User: The target is bis(5'-nucleosyl)-tetraphosphatase, symmetrical, from Gammaproteobacteria.

Target sequence: MINWLREQPLLIHNEQLNFVMTHAGISPDWDLATAKACANEVENVLRHGNYLYLIENMYSEQPDRWSPNLQGLDRLRYIVNAFTRMRFCYWDHRLDFACKLPIKDAPKNLAPWFSLDNPLYQTENLVFGHWASLVDETTPPNIYALDTGCVWNNRLTMLRWEDKQYFTQSAVKITVIFKGGYHAG

Starting minibinder: MIYFQLTFKDDEILSDDEFNQIINRIRELMERVASEFSDEEREILEQMFRQQALNIFFDQLRKRAKRRRQ

Co-folded model of the target and the binder:
Amino acid sequence: MINWLREQPLLIHNEQLNFVMTHAGISPDWDLATAKACANEVENVLRHGNYLYLIENMYSEQPDRWSPNLQGLDRLRYIVNAFTRMRFCYWDHRLDFACKLPIKDAPKNLAPWFSLDNPLYQTENLVFGHWASLVDETTPPNIYALDTGCVWNNRLTMLRWEDKQYFTQSAVKITVIFKGGYHAG
Amino acid sequence: MIYFQLTFKDDEILSDDEFNQIINRIRELMERVASEFSDEEREILEQMFRQQALNIFFDQLRKRAKRRRQ
């Protein structure tokens, strides 16, 4: 399993269909070139570098603020956290990992990452998940939240890109697979 | 084109065998669902699955590290 995981992307940019996909989003401090370079740094460590050092030491909620001068493990930790854990940010761009409230109930010093002042959030079609409760909320037109909790709530949400139509398919078979082994189909 | 996203519950910690078993079950379901999709759509779905498997793995590493610190 781990050798297969080492080859997987953190960011997908499909230029023909004009979208960028990450698990949680793109840091409020990054333009697209920076986001791609940061994803590539982690991907290269997983493929070619000391990937065990990263894996054994990547856990931390610090640093929570981007700097171009971040180096070493701190830099890799920020990058992984931004791509995989981001929901709310402080208005000064610090990442928050604690708030799990709906947007309407969140403290006023927190905002959704895509609400911060980053030109990327207005110029690119961004596709992401991680934040399952967001799927029923209104987002900007170019911000596509696709996580319906398929693994645990038995729904698979799908987006047809050509007309931007959402549809939901029952994932009851996925739930059965997780509870009782293989589903014969 | 079809997009989807996977998330595990926050407090679930999996062994490596449990993780592999779940990932393989999801792959099998995706292959059944994708049987009616074009080759281009199937490639995009495979990229999405690969990305999400890595993200789930990182989440498991964080949960394991958090438990060790308690």

All structures and binding effects here are computed rather than measured.

Is Q52E in the binder predicted to be favourable for binding?

Expert: Yes, favourable. Q52, in the binder's second helix, has no lasting target contact, whereas E52 hydrogen-bonds to target H23 as the binder repositions. A carboxylate is a good partner for histidine, which may explain the gain. This candidate becomes the reference.

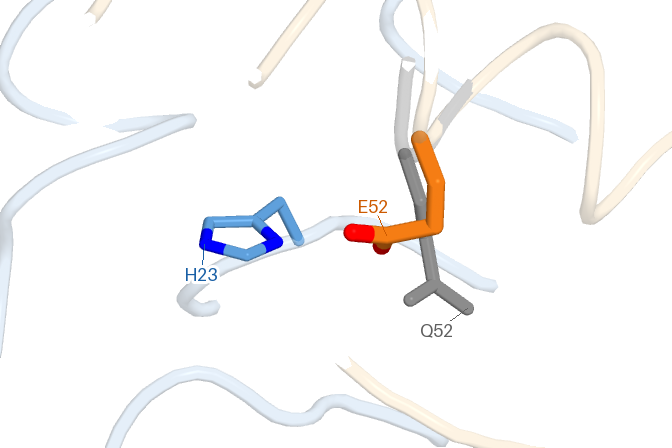
Q52E beside target H23, with the old side chain gray, the new one orange and target residues blue. In every panel, a dashed line is a polar contact in that particular model; the text counts only contacts that most of the models share.

User: Does Q51M improve predicted binding?

Expert: Yes. Q51, also in the second helix, hydrogen-bonds to the backbone of target L10 and M21. Methionine gives up those bonds but nestles among target P9, L10, I12, M21 and T22, with some movement of the binder. This largely nonpolar pocket seems to prefer a flexible hydrophobic chain to an amide. The reference takes on Q51M.

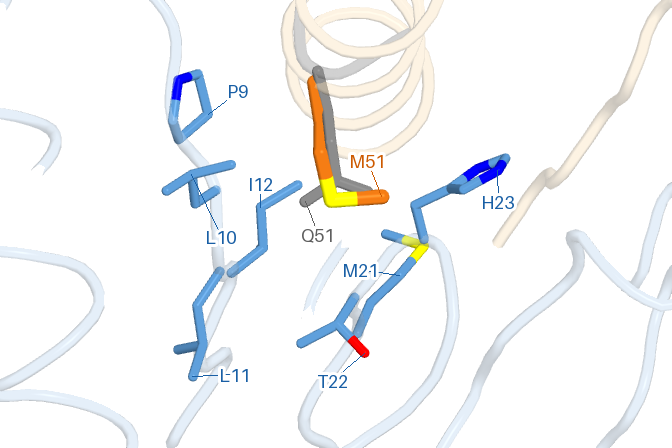
Q51M with target P9, L10, I12, M21 and T22.

User: What is the expected affinity change for L54T?

Expert: A large decrease. Binder L54 rests against target Q8, L10 and L46. With threonine, no reliable bound arrangement is predicted, so there are no new contacts to compare. A shorter, polar side chain probably fills that space poorly and is less suited to a helix. L54 stays.

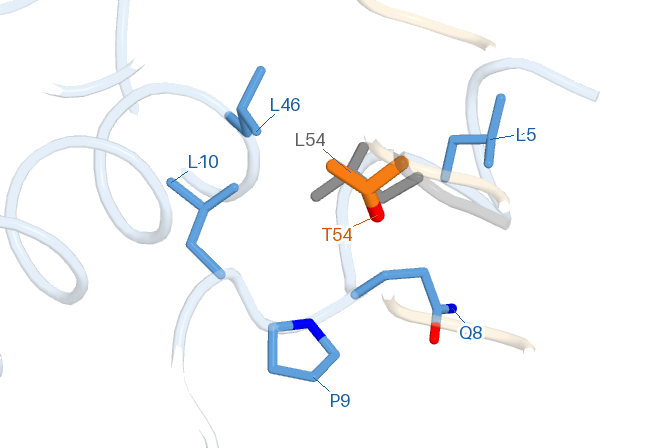
L54T with target Q8, L10 and L46.

User: Is the combination F4W, F19W, I22V and R50N predicted to be beneficial, detrimental or neutral?

Expert: Strongly detrimental. Both tryptophans keep the partners of the phenylalanines they replace: target L156 for binder position 4, and target M1 and L5 for position 19. V22 grazes target I177. N50 preserves arginine's hydrogen bond to target Q8 and adds target W4, while binder I44 leaves target F19. These modest differences don't explain so large a drop or single out a substitution. None is kept.

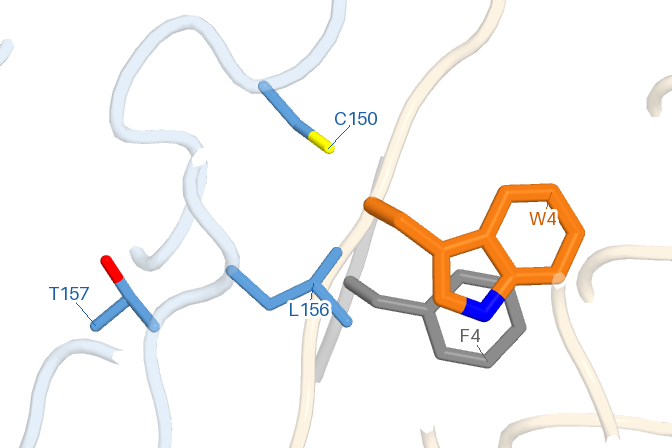
F4W with target C150, L156 and T157.

User: Are Y3L, Q5N and F8I together favourable in the predictions?

Expert: No, unfavourable. All lie in the binder's N-terminal loop. Position 3 trades target M21 and L146 for F19, V127, L159 and W161, with a backbone hydrogen bond to L159. Position 5 moves from target D147 to G129, L146 and the H130 backbone, and I8 sits more firmly against target V151. The binder also moves, separating its N20, I44 and E52 from target M1, F19 and H23 respectively. Those losses may outweigh the gains, and the reference stands.

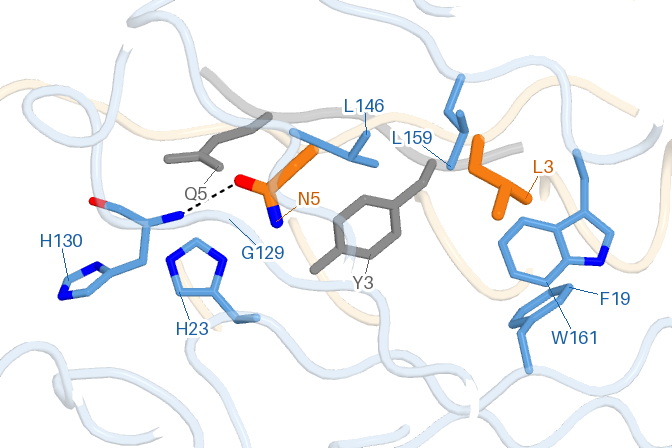
Y3L and Q5N with target F19, G129, H130, L146, L159 and W161, the old binder overlaid on the new pose.

User: Do L6P, Q21R, M48I and F57W improve predicted binding?

Expert: Yes. W57 keeps phenylalanine's contacts with target I2, L5 and I55 and extends to R6. I48 meets target M21 as methionine does, the light contact at position 6 moves from target C150 to V151, and position 21 stays off the interface. The larger ring plausibly covers more hydrophobic surface, but the binder also resettles and the credit can't be divided. All four enter the reference.

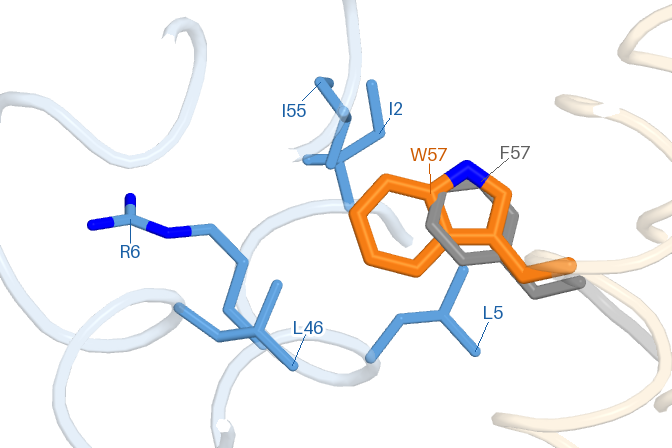
F57W with target I2, L5, R6 and I55.

User: What affinity change is expected from Q5S?

Expert: None to speak of. Binder Q5 lies against target D147, while the shorter serine only brushes target H23. The D147 contact apparently contributes little. The reference keeps Q5.

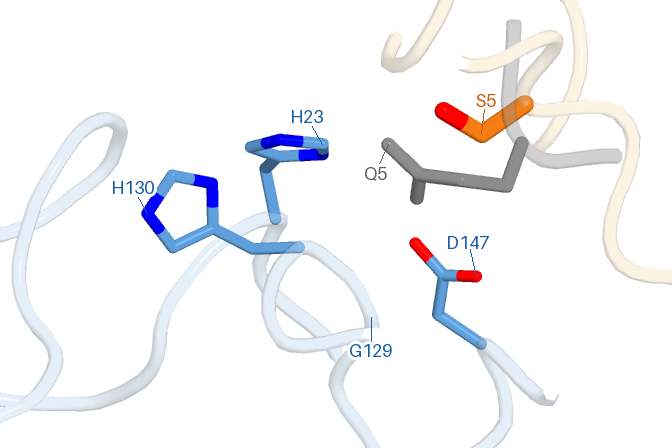
Q5S with target H23 and D147.

User: Choose a predicted label for F49Y: beneficial, detrimental or neutral.

Expert: Neutral. Either ring in the second helix leans on target W4, and the added hydroxyl finds no target hydrogen bond. Binder N20 and I23 lose target M1, and binder L29 loses target I174, at no evident cost. F49 remains.

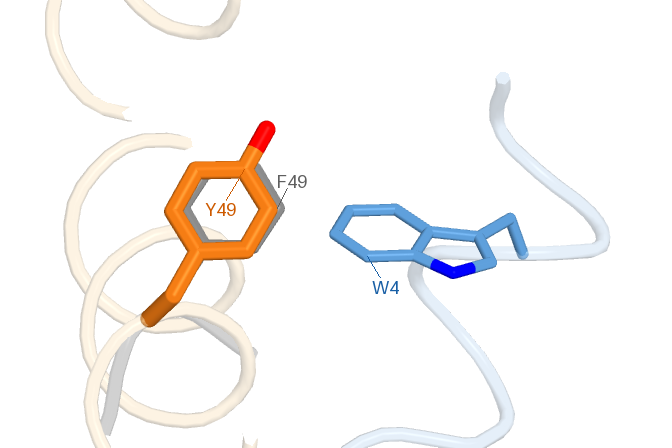
F49Y beside target W4.

User: Is L29A predicted to be a favourable change?

Expert: It is neither favourable nor harmful. L29, in the first helix, touches target L156 and I174, and alanine retains only I174. Bulk here seems dispensable, but removing it brings no gain, so the reference is unchanged.

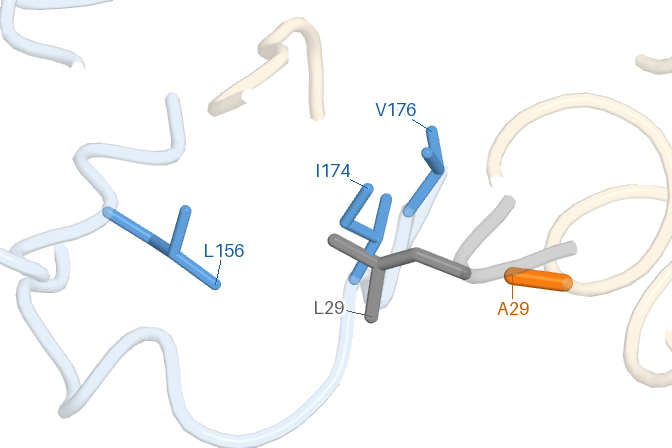
L29A with target L156, I174 and V176.

User: Do Y3L, D59Q and R62Y improve binding in the predictions?

Expert: Yes. In the second helix, R62 sits near target R85, another positive charge. Y62 removes that likely repulsion, keeps the hydrogen bond to target T84 and the contacts with Y59 and R85, and adds M58 and V80. Q59 hydrogen-bonds to the target T84 backbone, where aspartate has no stable contact.

As the binder adjusts, position 3 leaves target M21, G129, L146 and D147 for F19 and W161, and its backbone bond moves from T157 to L159. Binder M1 gains backbone bonds to target W161 and E162. Y3L also appears in an earlier unfavourable set, so its own contribution is unclear. All three join the reference.

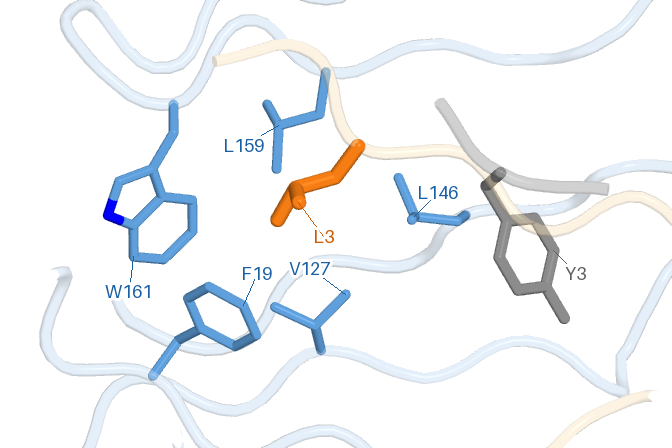
Y3L with target F19, L146, L159 and W161, the old binder overlaid on the new pose.

User: What is the expected affinity change for L61Y?

Expert: A decrease. Binder L61 contacts target I55 and M58, but tyrosine holds only I55. Binder Q59 also loses its bond to the target T84 backbone, despite new contacts elsewhere. The rigid ring probably fits this hydrophobic spot less well than leucine, which stays.

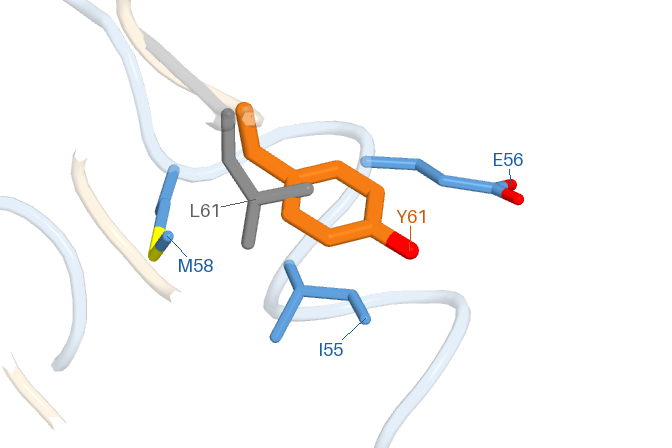
L61Y with target I55, E56 and M58.

User: Which predicted label fits P6F, T7E and I56L together: beneficial, detrimental or neutral?

Expert: Detrimental. F6 engages target V151 and L156, where proline only skims V151. E7 replaces threonine's faint contacts with hydrogen bonds to target H23, H130 and the V151 backbone. Position 56 remains uninvolved. However, binder F4 loses target L156, binder F19 loses target M1, and binder Y62 loses target M58. The new loop contacts may come at the expense of existing ones. The set is dropped.

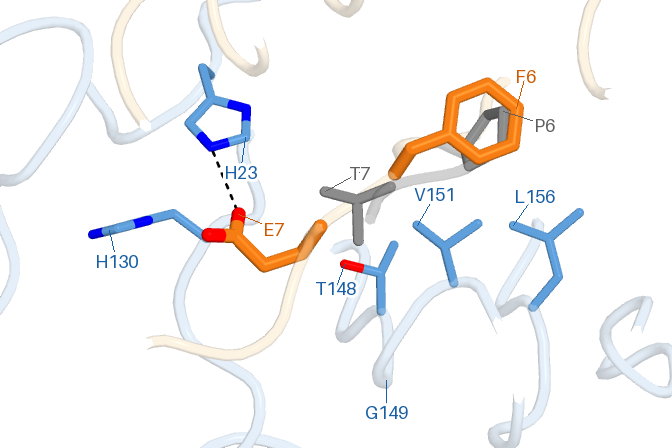
T7E and P6F with target H23, H130, V151 and L156.

User: Are P6T, R25W, M51V and K66F predicted to be favourable together?

Expert: No, strongly unfavourable. V51 reaches only target P9 and I12, giving up methionine's contacts with L10, M21 and T22, and neighbouring E52 loses its bond to target H23. T6, like proline, makes only slight contact. Position 25 moves from the fringe of target G181 and Y182 to A171, and F66 meets target Y59 as lysine does. An underfilled pocket at position 51 is a plausible cause, though it isn't isolated. The reference holds.

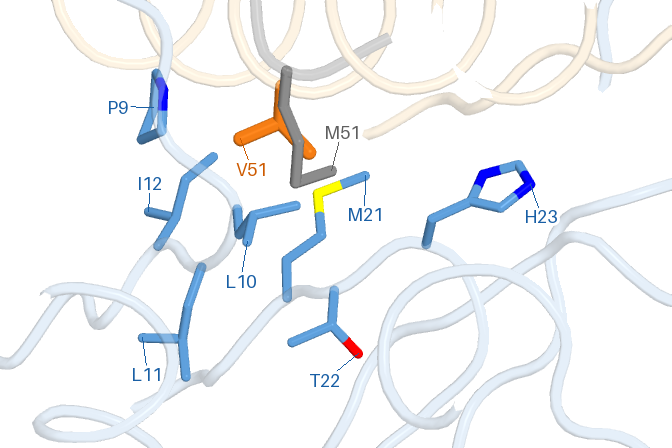
M51V with target P9, L10, I12, M21 and T22.

User: Do Q5Y, K9P, R32E and N55S improve predicted binding?

Expert: No, they are roughly neutral. Y5 keeps glutamine's contacts with target M21 and T148, spreads across V127, F128, G129 and L146, and swaps a hydrogen bond to the G129 backbone for bonds to those of T22 and V127. S55 still touches target H23 and adds T84, but lacks asparagine's bond to H23. P9 and E32 shed marginal contacts, and the binder shifts. Gains and losses may cancel, and nothing is carried forward.

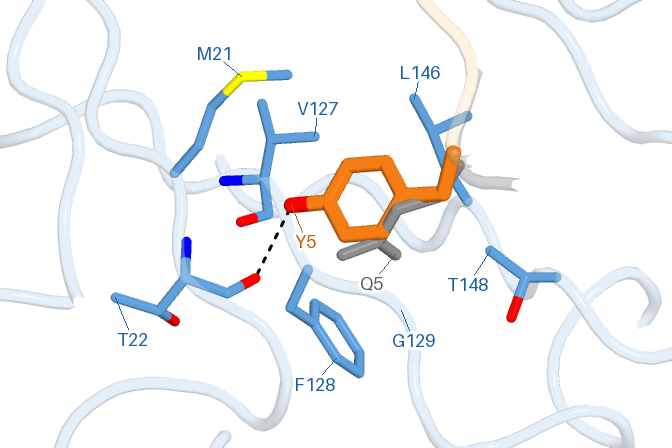
Q5Y with target M21, T22, V127, F128, G129, L146 and T148.

User: What affinity change is expected from T7E alone?

Expert: Essentially none. Both residues merely graze the target loop around T148 and V151, and the histidine bonds seen alongside P6F and I56L don't form. Binder R69 loses its bond to the target Y59 backbone. The earlier decrease therefore probably involves P6F, I56L or the combination. T7 stays.

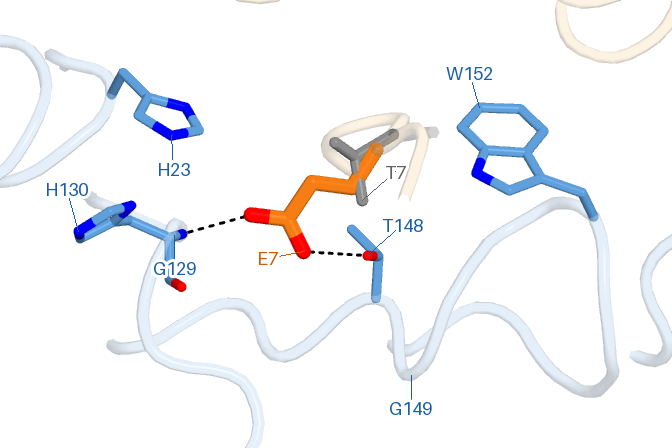
T7E with target H23, H130, T148 and G149.

User: Is I22V on its own predicted to be beneficial, detrimental or neutral?

Expert: Neutral. I22, in the first helix, rests on target F178, which the smaller valine scarcely reaches, while binder R50 gains target W4. This suggests I22V alone does not explain the steep drop in its earlier set, although the reference has since changed. I22 is retained.

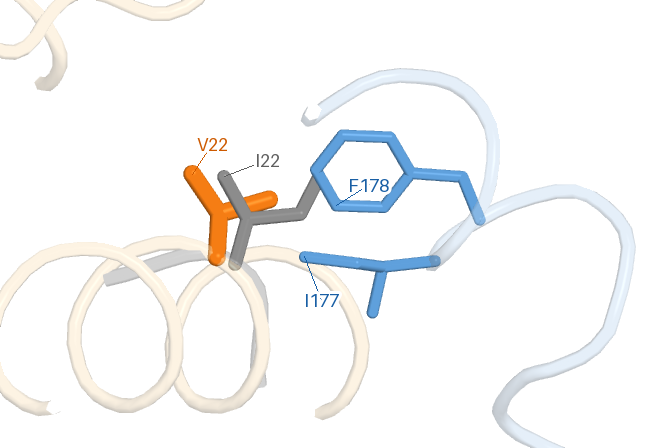
I22V with target I177 and F178.

User: Is M1L a favourable change in the predictions?

Expert: No, unfavourable. Leucine at the binder's N-terminus keeps the backbone hydrogen bonds to target W161 and E162, but lies against W161 instead of L17. Binder F8 loses target W152, and binder E41 comes near the like-charged target E162. Methionine's longer, unbranched chain may seat the terminus better, and it stays.

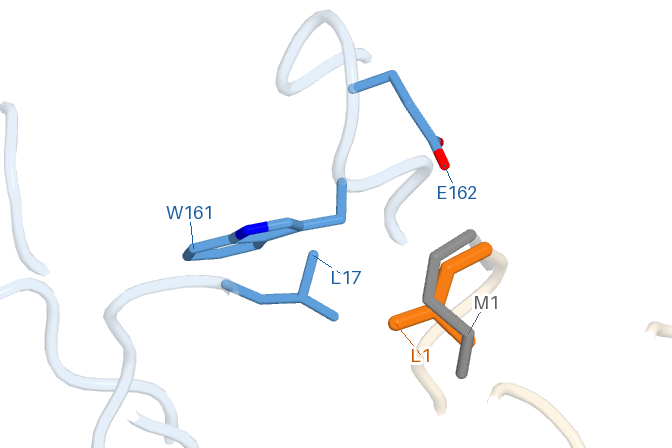
M1L with target L17, W161 and E162.

User: Which design is best overall?

Expert: The reference carrying Y3L, L6P, Q21R, M48I, Q51M, Q52E, F57W, D59Q and R62Y. It is predicted to bind far better than the start, with a confidently modelled interface.

Final sequence: MILFQPTFKDDEILSDDEFNRIINRIRELMERVASEFSDEEREILEQIFRMEALNIWFQQLYKRAKRRRQ

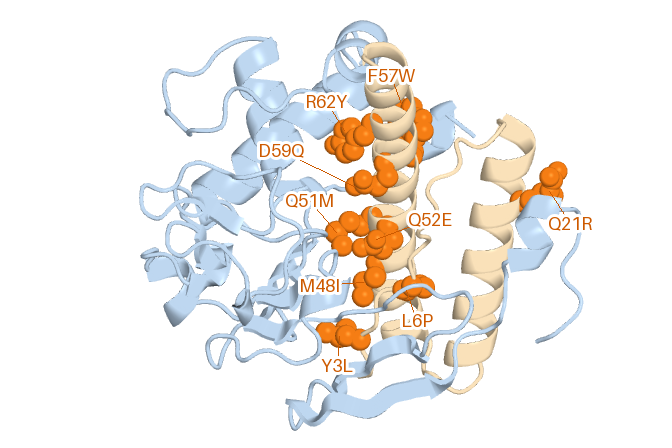
The final complex, with the target pale blue, the binder pale orange and side chains that differ from the start as orange spheres.

User: What does this target want from a binder?

Expert: The predictions favour a hydrophobic face along the binder's second helix. Single substitutions support methionine at 51 for the pocket around target L10, I12 and M21, leucine at 54 against target L10 and L46, and leucine at 61 against target I55 and M58. They also support glutamate at 52 to hydrogen-bond with target H23. W57, Q59 and an uncharged aromatic at 62 near target R85 are favoured too, though only as members of groups.

At the N-terminus, the predictions favour methionine at 1 against target L17. In the best model, binder M1 and L3 pair their backbones with target W161 and L159. Positions 5, 7, 22, 29 and 49 tolerate the individual changes tried.

The predictions argue against threonine at 54, tyrosine at 61, leucine at 1 and, less certainly, valine at 51. Extra loop contacts alone don't ensure better predicted binding, particularly when established contacts are lost.